# Side-chain edits in a minibinder against a putative bacterial zinc protease

The target was a bacterial putative ATP-dependent zinc protease domain-containing protein.

Target sequence: MKPKKLADKKAKLVIGRSETVDFPDLGLSEIDAKIDTGAYSTAIHAHKIWIEEIDEKVYLNFELLDPQKEKYRKLTIRTANFYQKNVRSSNGRIEKRYMIKTKMTLGGRRRTTDLSLTNRGKMKYPVLVGRKFLKKGYLVDVSKSYTTSK

Starting binder: MSDILEITVELNGETVIAIVDRDKKSIKVPSNFKGETEKIDKGDYIILILRKGKEKMKIIFQK

Predicted complex (target, then binder):
Amino acid sequence: MKPKKLADKKAKLVIGRSETVDFPDLGLSEIDAKIDTGAYSTAIHAHKIWIEEIDEKVYLNFELLDPQKEKYRKLTIRTANFYQKNVRSSNGRIEKRYMIKTKMTLGGRRRTTDLSLTNRGKMKYPVLVGRKFLKKGYLVDVSKSYTTSK
Amino acid sequence: MSDILEITVELNGETVIAIVDRDKKSIKVPSNFKGETEKIDKGDYIILILRKGKEKMKIIFQK
Repeated sequence: MKPKKLADKKAKLVIGRSETVDFPDLGLSEIDAKIDTGAYSTAIHAHKIWIEEIDEKVYLNFELLDPQKEKYRKLTIRTANFYQKNVRSSNGRIEKRYMIKTKMTLGGRRRTTDLSLTNRGKMKYPVLVGRKFLKKGYLVDVSKSYTTSK
Repeated sequence: MSDILEITVELNGETVIAIVDRDKKSIKVPSNFKGETEKIDKGDYIILILRKGKEKMKIIFQK
């Protein structure tokens, strides 16, 4: 059986409305994600987010995912390589969000993504995958879910 | 100086810190970690596996 040619950036992968993603640089795998064509940026739930200044250097710290989940493992990330982006919330208020860049794998395809950090504790999905990531190589079949999990 | 991610995780009651240096394309774990550390360099990426007891953490760093 011949192996399929995979690195073809012209071929789009069909995915469902929900999938799992990995953040291999952060040690996260099989994280539930909503495929959210209504959002531009990709986001992950961080239940704690704080800034720390040490010797005139500014660090972003965040604890990822929901401590109320059964299989929660405390995971804290600290980095000086971040930025802020103003976004308009659904009530019209301007909200600043911290952003990092990291690798994300969806459907066996790994690419660098901007990742916004926000508290999403009441949301069903800890990750939302936005159009910026999806427009390069994905088609969404809203009738399906978890088509890439294996 | 370098593009560093400091990743702190708890494995079987021990707090361990993995340092990912994106500029030097390396991963380090402090030598005082009491669990097992396996680092596999595949050329294009590095796999770091930390184990203690029944718990495991896997980081795959794409160079």

All structures and binding effects were computed, and none was tested by experiment.

## The N-terminal loop and strand 6

Asp3Leu, in the binder's N-terminal loop, ranked far worse than the starting design, which served as the first reference. Asp3 had rested against target Asn81 and hydrogen-bonded to it; with leucine, the binder could not be placed reliably. A hydrocarbon side chain cannot make that bond, which may have contributed.

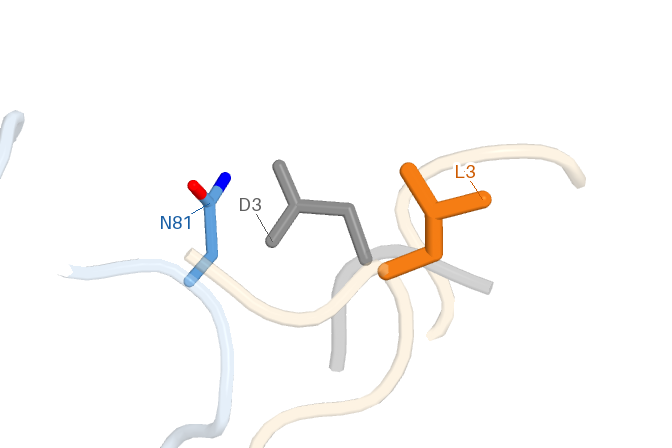
Asp3Leu overlaid on the earlier pose near target Asn81, with the old side chain gray, the new one orange and the target blue. The close-ups each come from a single predicted structure, whose polar contacts are dashed; the text goes by what most predictions agree on, which may be fewer bonds.

Met57Gly, in strand 6, was predicted to impair binding severely. Methionine had lain against target Gly27, and the variant gave no dependable complex. Glycine removes the side chain and loosens a strand, and either effect could have mattered.

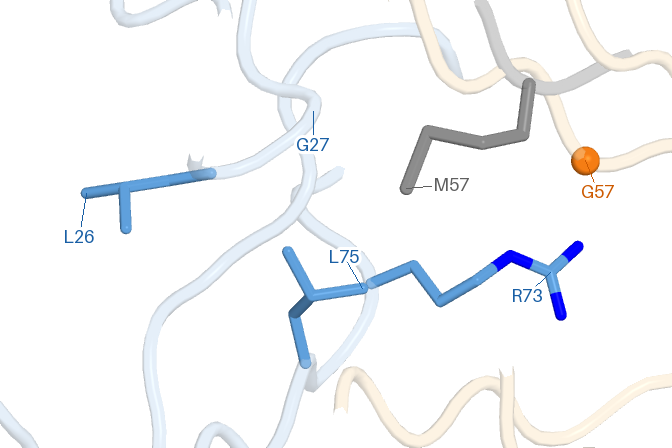
Met57Gly with target Leu26, Gly27, Arg73 and Leu75.

Lys58Val + Phe61Ile, on the same strand, was far inferior by the score. Lys58 had only grazed target Gly27, and Phe61 target Asp25, yet the binding mode became uncertain. Such light contacts did not explain the loss, and neither edit could be blamed alone.

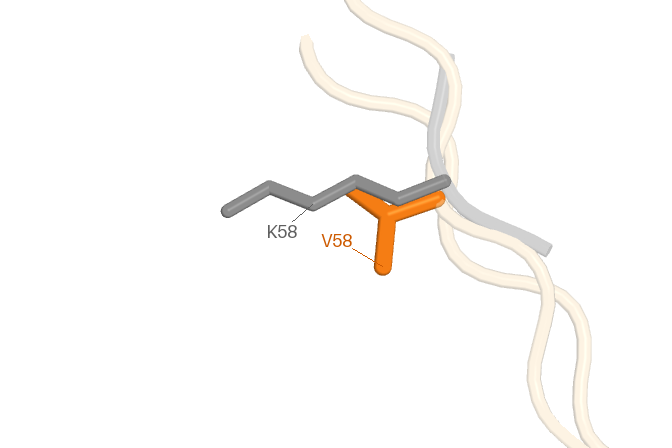
Lys58Val overlaid on the earlier pose.

Ile27Val + Gln62Glu ranked far better and became the reference. Gln62, in strand 6, had leaned on target Lys103 and hydrogen-bonded to target Arg110; glutamate, similar in size but negatively charged, formed salt bridges with both. Binder position 27, in strand 3, had no lasting target contact before or after, while Val9 gained packing against target Leu75. Charge pairing seemed the likeliest explanation, although the two edits were never separated.

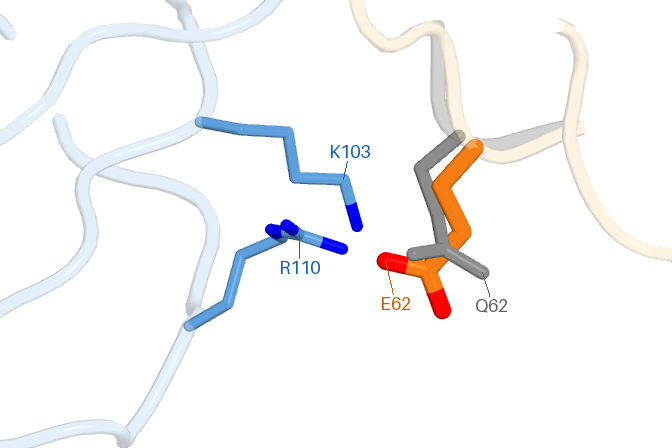
Gln62Glu with target Lys103 and Arg110.

## Strand 1 and the surrounding contacts

Leu11Pro, in strand 1, was predicted to be highly damaging. Leucine had packed against target Arg73, whereas proline made no consistent contact. Binder Val9 and Lys56 also lost their hold on that arginine, and Ile4 lost a backbone hydrogen bond to target Thr79. Proline lacks an amide hydrogen and restricts the backbone, so it may have distorted the strand.

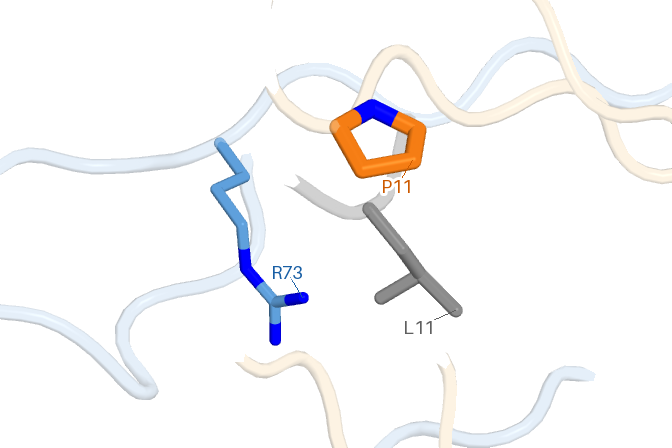
Leu11Pro with target Arg73.

Val20His + Lys58Ile ranked far worse. Val20, in strand 2, had brushed target Asp25, and histidine found no regular partner. The binder shifted: position 58 left the vicinity of target Pro24 and Gly27 to pack against target Leu26, Leu75 and Ile77 and pair with the backbone of Thr76 and Arg78. Those two had been strand 1's partners, so the new contacts suggested a rearranged interface rather than an enlarged one.

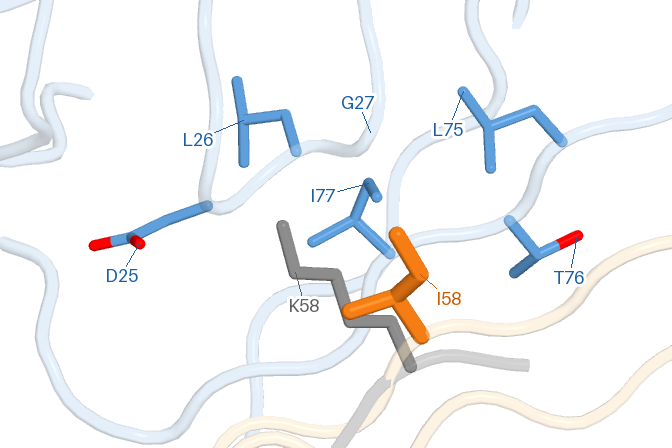
Lys58Ile with target Leu26, Leu75, Thr76 and Ile77, the old binder overlaid on the new pose.

Asp3Gln was inferior to the reference by the score. The longer, neutral side chain gave up the hydrogen bond to target Asn81 and scarcely reached it. Binder Ser2 gained a backbone bond to that asparagine, but bonds from Ile4 to target Thr79 and from Arg22 to target Lys101 disappeared.

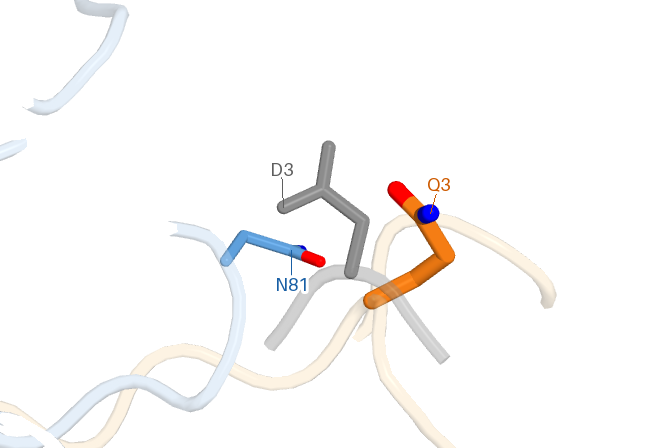
Asp3Gln with target Asn81.

Asp3Asn also ranked worse. Asparagine kept the hydrogen bond to target Asn81, though not the packing. Together with the leucine and glutamine variants, this suggested that aspartate's charge or exact fit mattered beyond the bond itself.

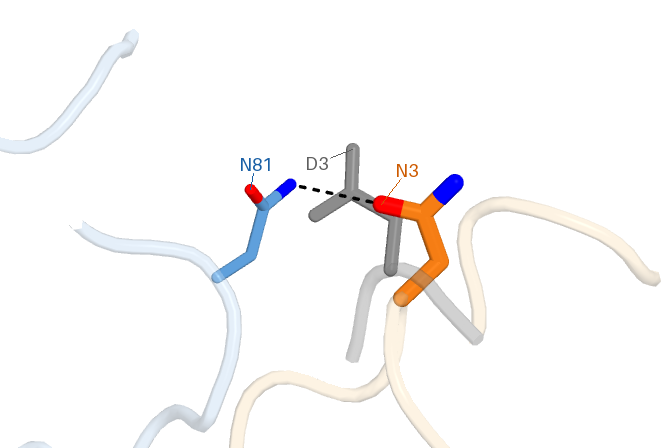
Asp3Asn with target Asn81.

Leu11Gln was predicted to impair binding. Glutamine still lay against target Arg73, and binder Glu10 gained a salt bridge to target Lys74, but packing was lost between Val9 and target Leu75 and between Glu6 and target Arg78. Leucine may have been the better match for the arginine's hydrocarbon stem.

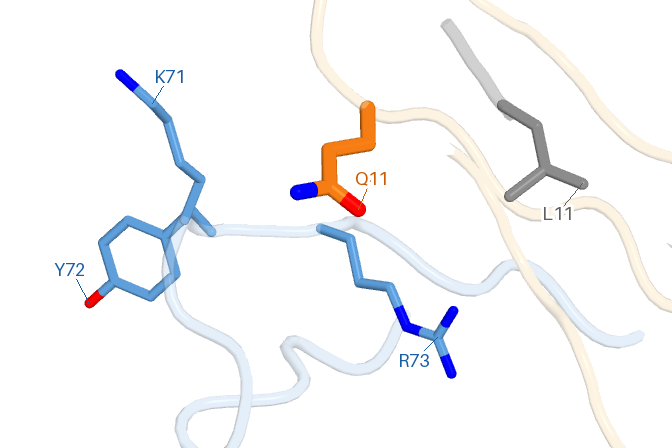
Leu11Gln with target Lys71, Tyr72 and Arg73, the old binder overlaid on the new pose.

Val9Ala was predicted to be tolerated, ranking about level with the reference, and was not carried forward. Valine had packed against target Arg73 and Leu75, while alanine only skimmed target Lys74 and Leu75. That packing was apparently dispensable, or was offset by a salt bridge gained between binder Arg22 and target Asp25.

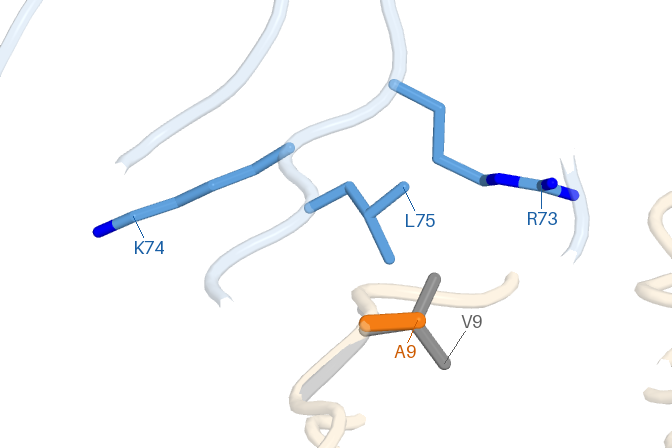
Val9Ala with target Arg73, Lys74 and Leu75.

## Around target Asp25 and Gly27

Arg22Ile, in a binder loop, ranked far worse. Arginine had hydrogen-bonded to the backbone of target Lys101, and no trustworthy complex emerged without it. Isoleucine has neither the reach nor the donor groups for that bond, a plausible cause.

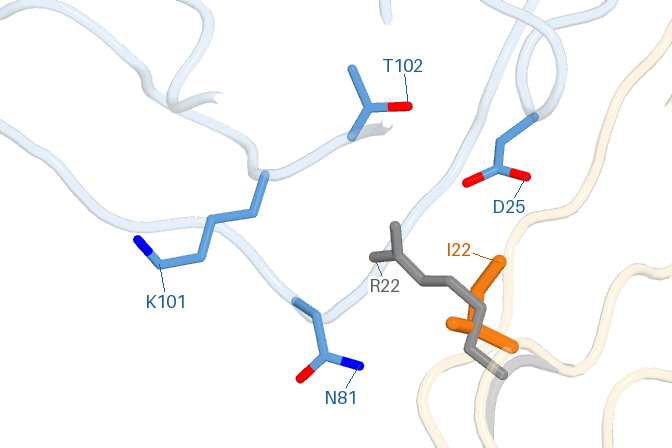
Arg22Ile with target Asp25, Asn81, Lys101 and Thr102.

Met57Gln was predicted to be strongly damaging. In this reference, methionine had lightly touched target Gly27, Arg73 and Leu75. Glutamine added a hydrogen bond to the Gly27 backbone, but binder Val9 stopped packing against target Arg73, and Ile59 against target Asp25. As with glycine, the result suggested a need for a nonpolar side chain here; the new bond may not have repaid the cost of taking an amide out of water.

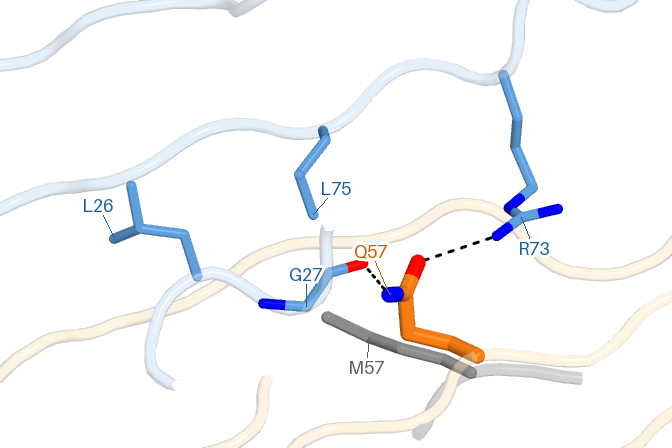
Met57Gln with target Leu26, Gly27, Arg73 and Leu75.

## Strand 5 and the interface margin

Ile47Thr, in strand 5, was superior by the score and was carried into the reference. Neither side chain kept contact with the target, but binder Tyr45 gained a hydrogen bond to target Arg110. The benefit was presumably indirect, and the contacts did not show how it arose.

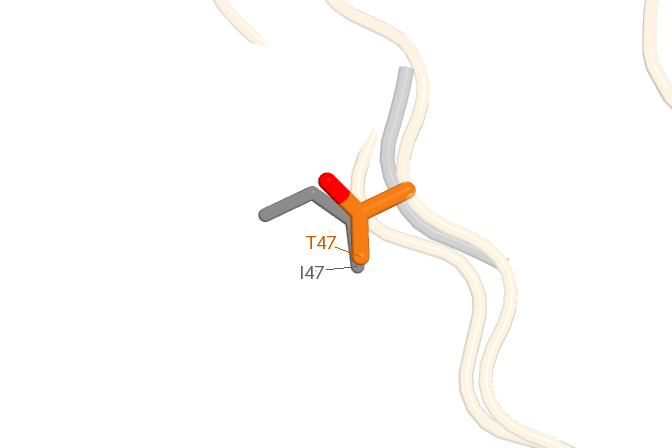
Ile47Thr on the binder.

Lys52Asn, also in strand 5, left the ranking essentially unchanged, and lysine was retained. Neither residue engaged the target, consistent with the charge there mattering little.

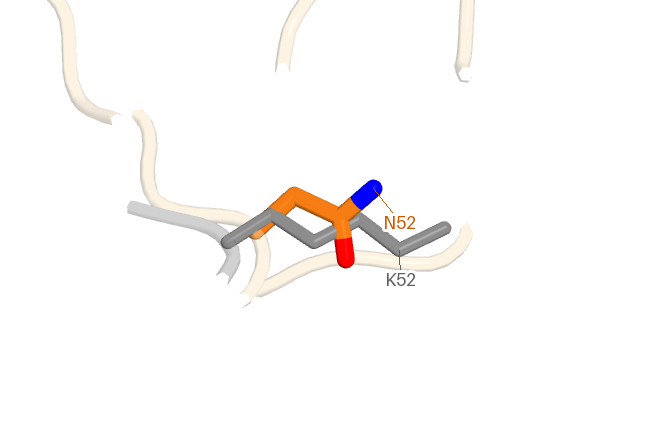
Lys52Asn on the binder.

Lys58Tyr was predicted to impair binding greatly. Lysine had made only glancing contact with target Pro24 and Gly27, yet tyrosine left the binder without a clear placement. The contacts did not explain this. Every replacement at this position was more hydrophobic, so lysine may have helped keep the strand facing the target in one way.

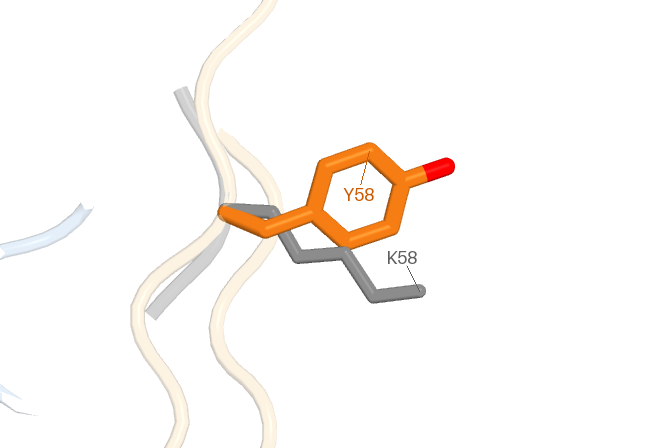
Lys58Tyr overlaid on the earlier pose.

## The target's paired strand and adjacent helix

Glu6Thr + Val20Leu ranked about the same as the reference and was not kept. Threonine preserved the backbone pairing with target Arg78 but lost glutamate's salt bridge and packing there. Position 20 remained at the fringe of target Asp25. The salt bridge appeared nonessential, although new packing by binder Leu5 and Met57 may have compensated.

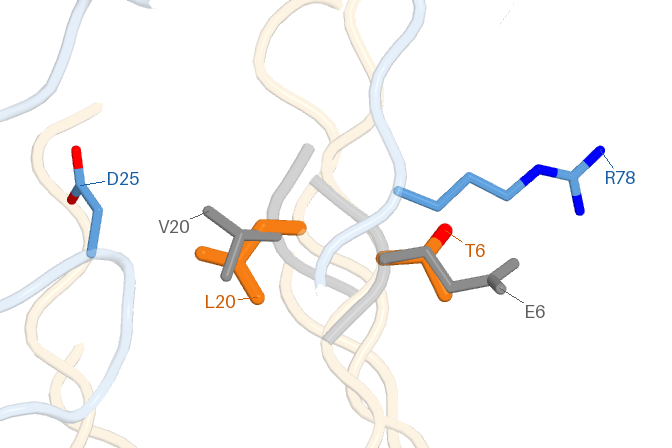
Glu6Thr + Val20Leu with target Asp25 and Arg78.

Leu5Gly + Ile7Ser was far inferior by the score. Ile7 had packed against target Leu26 and Ile77, and Leu5 had loosely bordered the same patch. The variant had no reliable binding mode. Stripping both hydrophobic side chains probably uncovered that patch and may have weakened strand 1, but each edit's share was unknown.

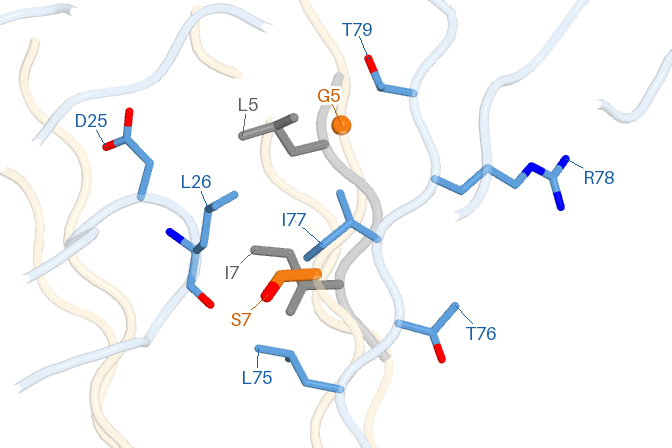
Leu5Gly + Ile7Ser overlaid on the earlier pose, with target Asp25, Leu26 and Leu75 through Thr79.

Ile59Phe, in strand 6, was predicted to improve binding and became the reference. Isoleucine had packed against target Asp25 alone, whereas the ring spread across Asp25, Leu26 and Gly27. Binder Leu5 and Met57 also gained packing against target Ile77 and Leu75, respectively. The broader coverage apparently outweighed losses that included the Tyr45 bond to target Arg110 and the Glu62 bridge to target Lys103.

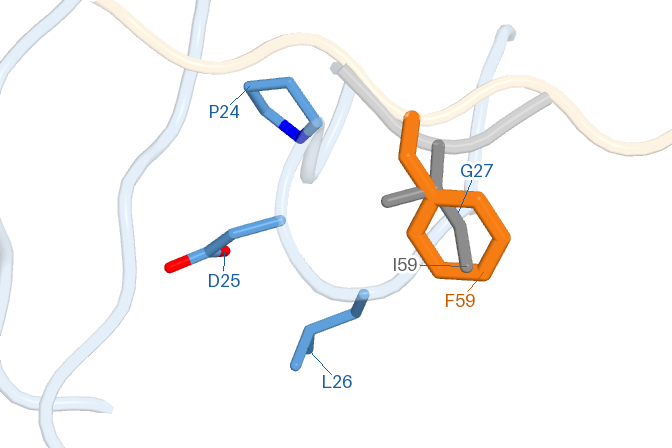
Ile59Phe with target Pro24, Asp25, Leu26 and Gly27.

Arg22Asp ranked worse. In this reference, arginine had packed against target Asp25, formed a salt bridge with it and bonded to the backbone of target Lys101. Aspartate lost all of these and set a negative charge beside Asp25, probably adding repulsion. Binder Phe61 also lost its packing there.

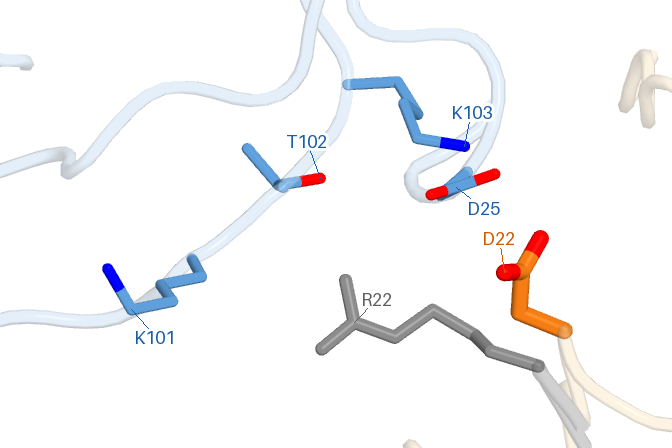
Arg22Asp with target Asp25, Lys101, Thr102 and Lys103.

## The whole interface

The best design carried Ile27Val + Ile47Thr + Ile59Phe + Gln62Glu. It ranked far better than the start, and its interface was predicted with confidence.

Final binder: MSDILEITVELNGETVIAIVDRDKKSVKVPSNFKGETEKIDKGDYITLILRKGKEKMKFIFEK

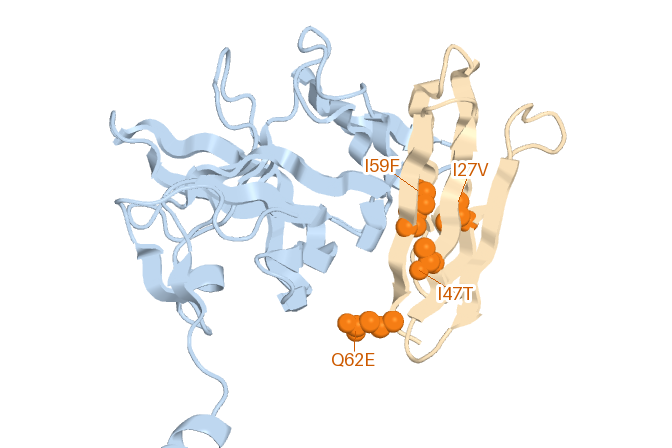
The final complex, with the target pale blue, the binder pale orange and side chains differing from the start as orange spheres.

The predictions favored a binder that paired its backbone with the target in two places: positions 6 and 8 with target Arg78 and Thr76, and position 60 with target Pro24. Around these bonds they favored hydrophobic side chains: Leu5 and Ile7, tested only together, around target Ile77; Leu11 against target Arg73; Met57 by target Gly27 and Leu75; and an aromatic ring at 59 across target Asp25 to Gly27.

The preferred polar residues were aspartate at 3 for target Asn81, arginine at 22 for target Asp25 and the Lys101 backbone, and probably glutamate at 62 for target Arg110. Threonine at 47 and lysine at 58 were favored despite little or no direct contact, while positions 9 and 52, and 6 and 20 as a pair, accepted some change.

The predictions argued against glycine or proline at the contacting strand positions tried, glutamine in place of Leu11 or Met57, an acid facing target Asp25, and hydrophobic replacements for Asp3, Arg22 or Lys58.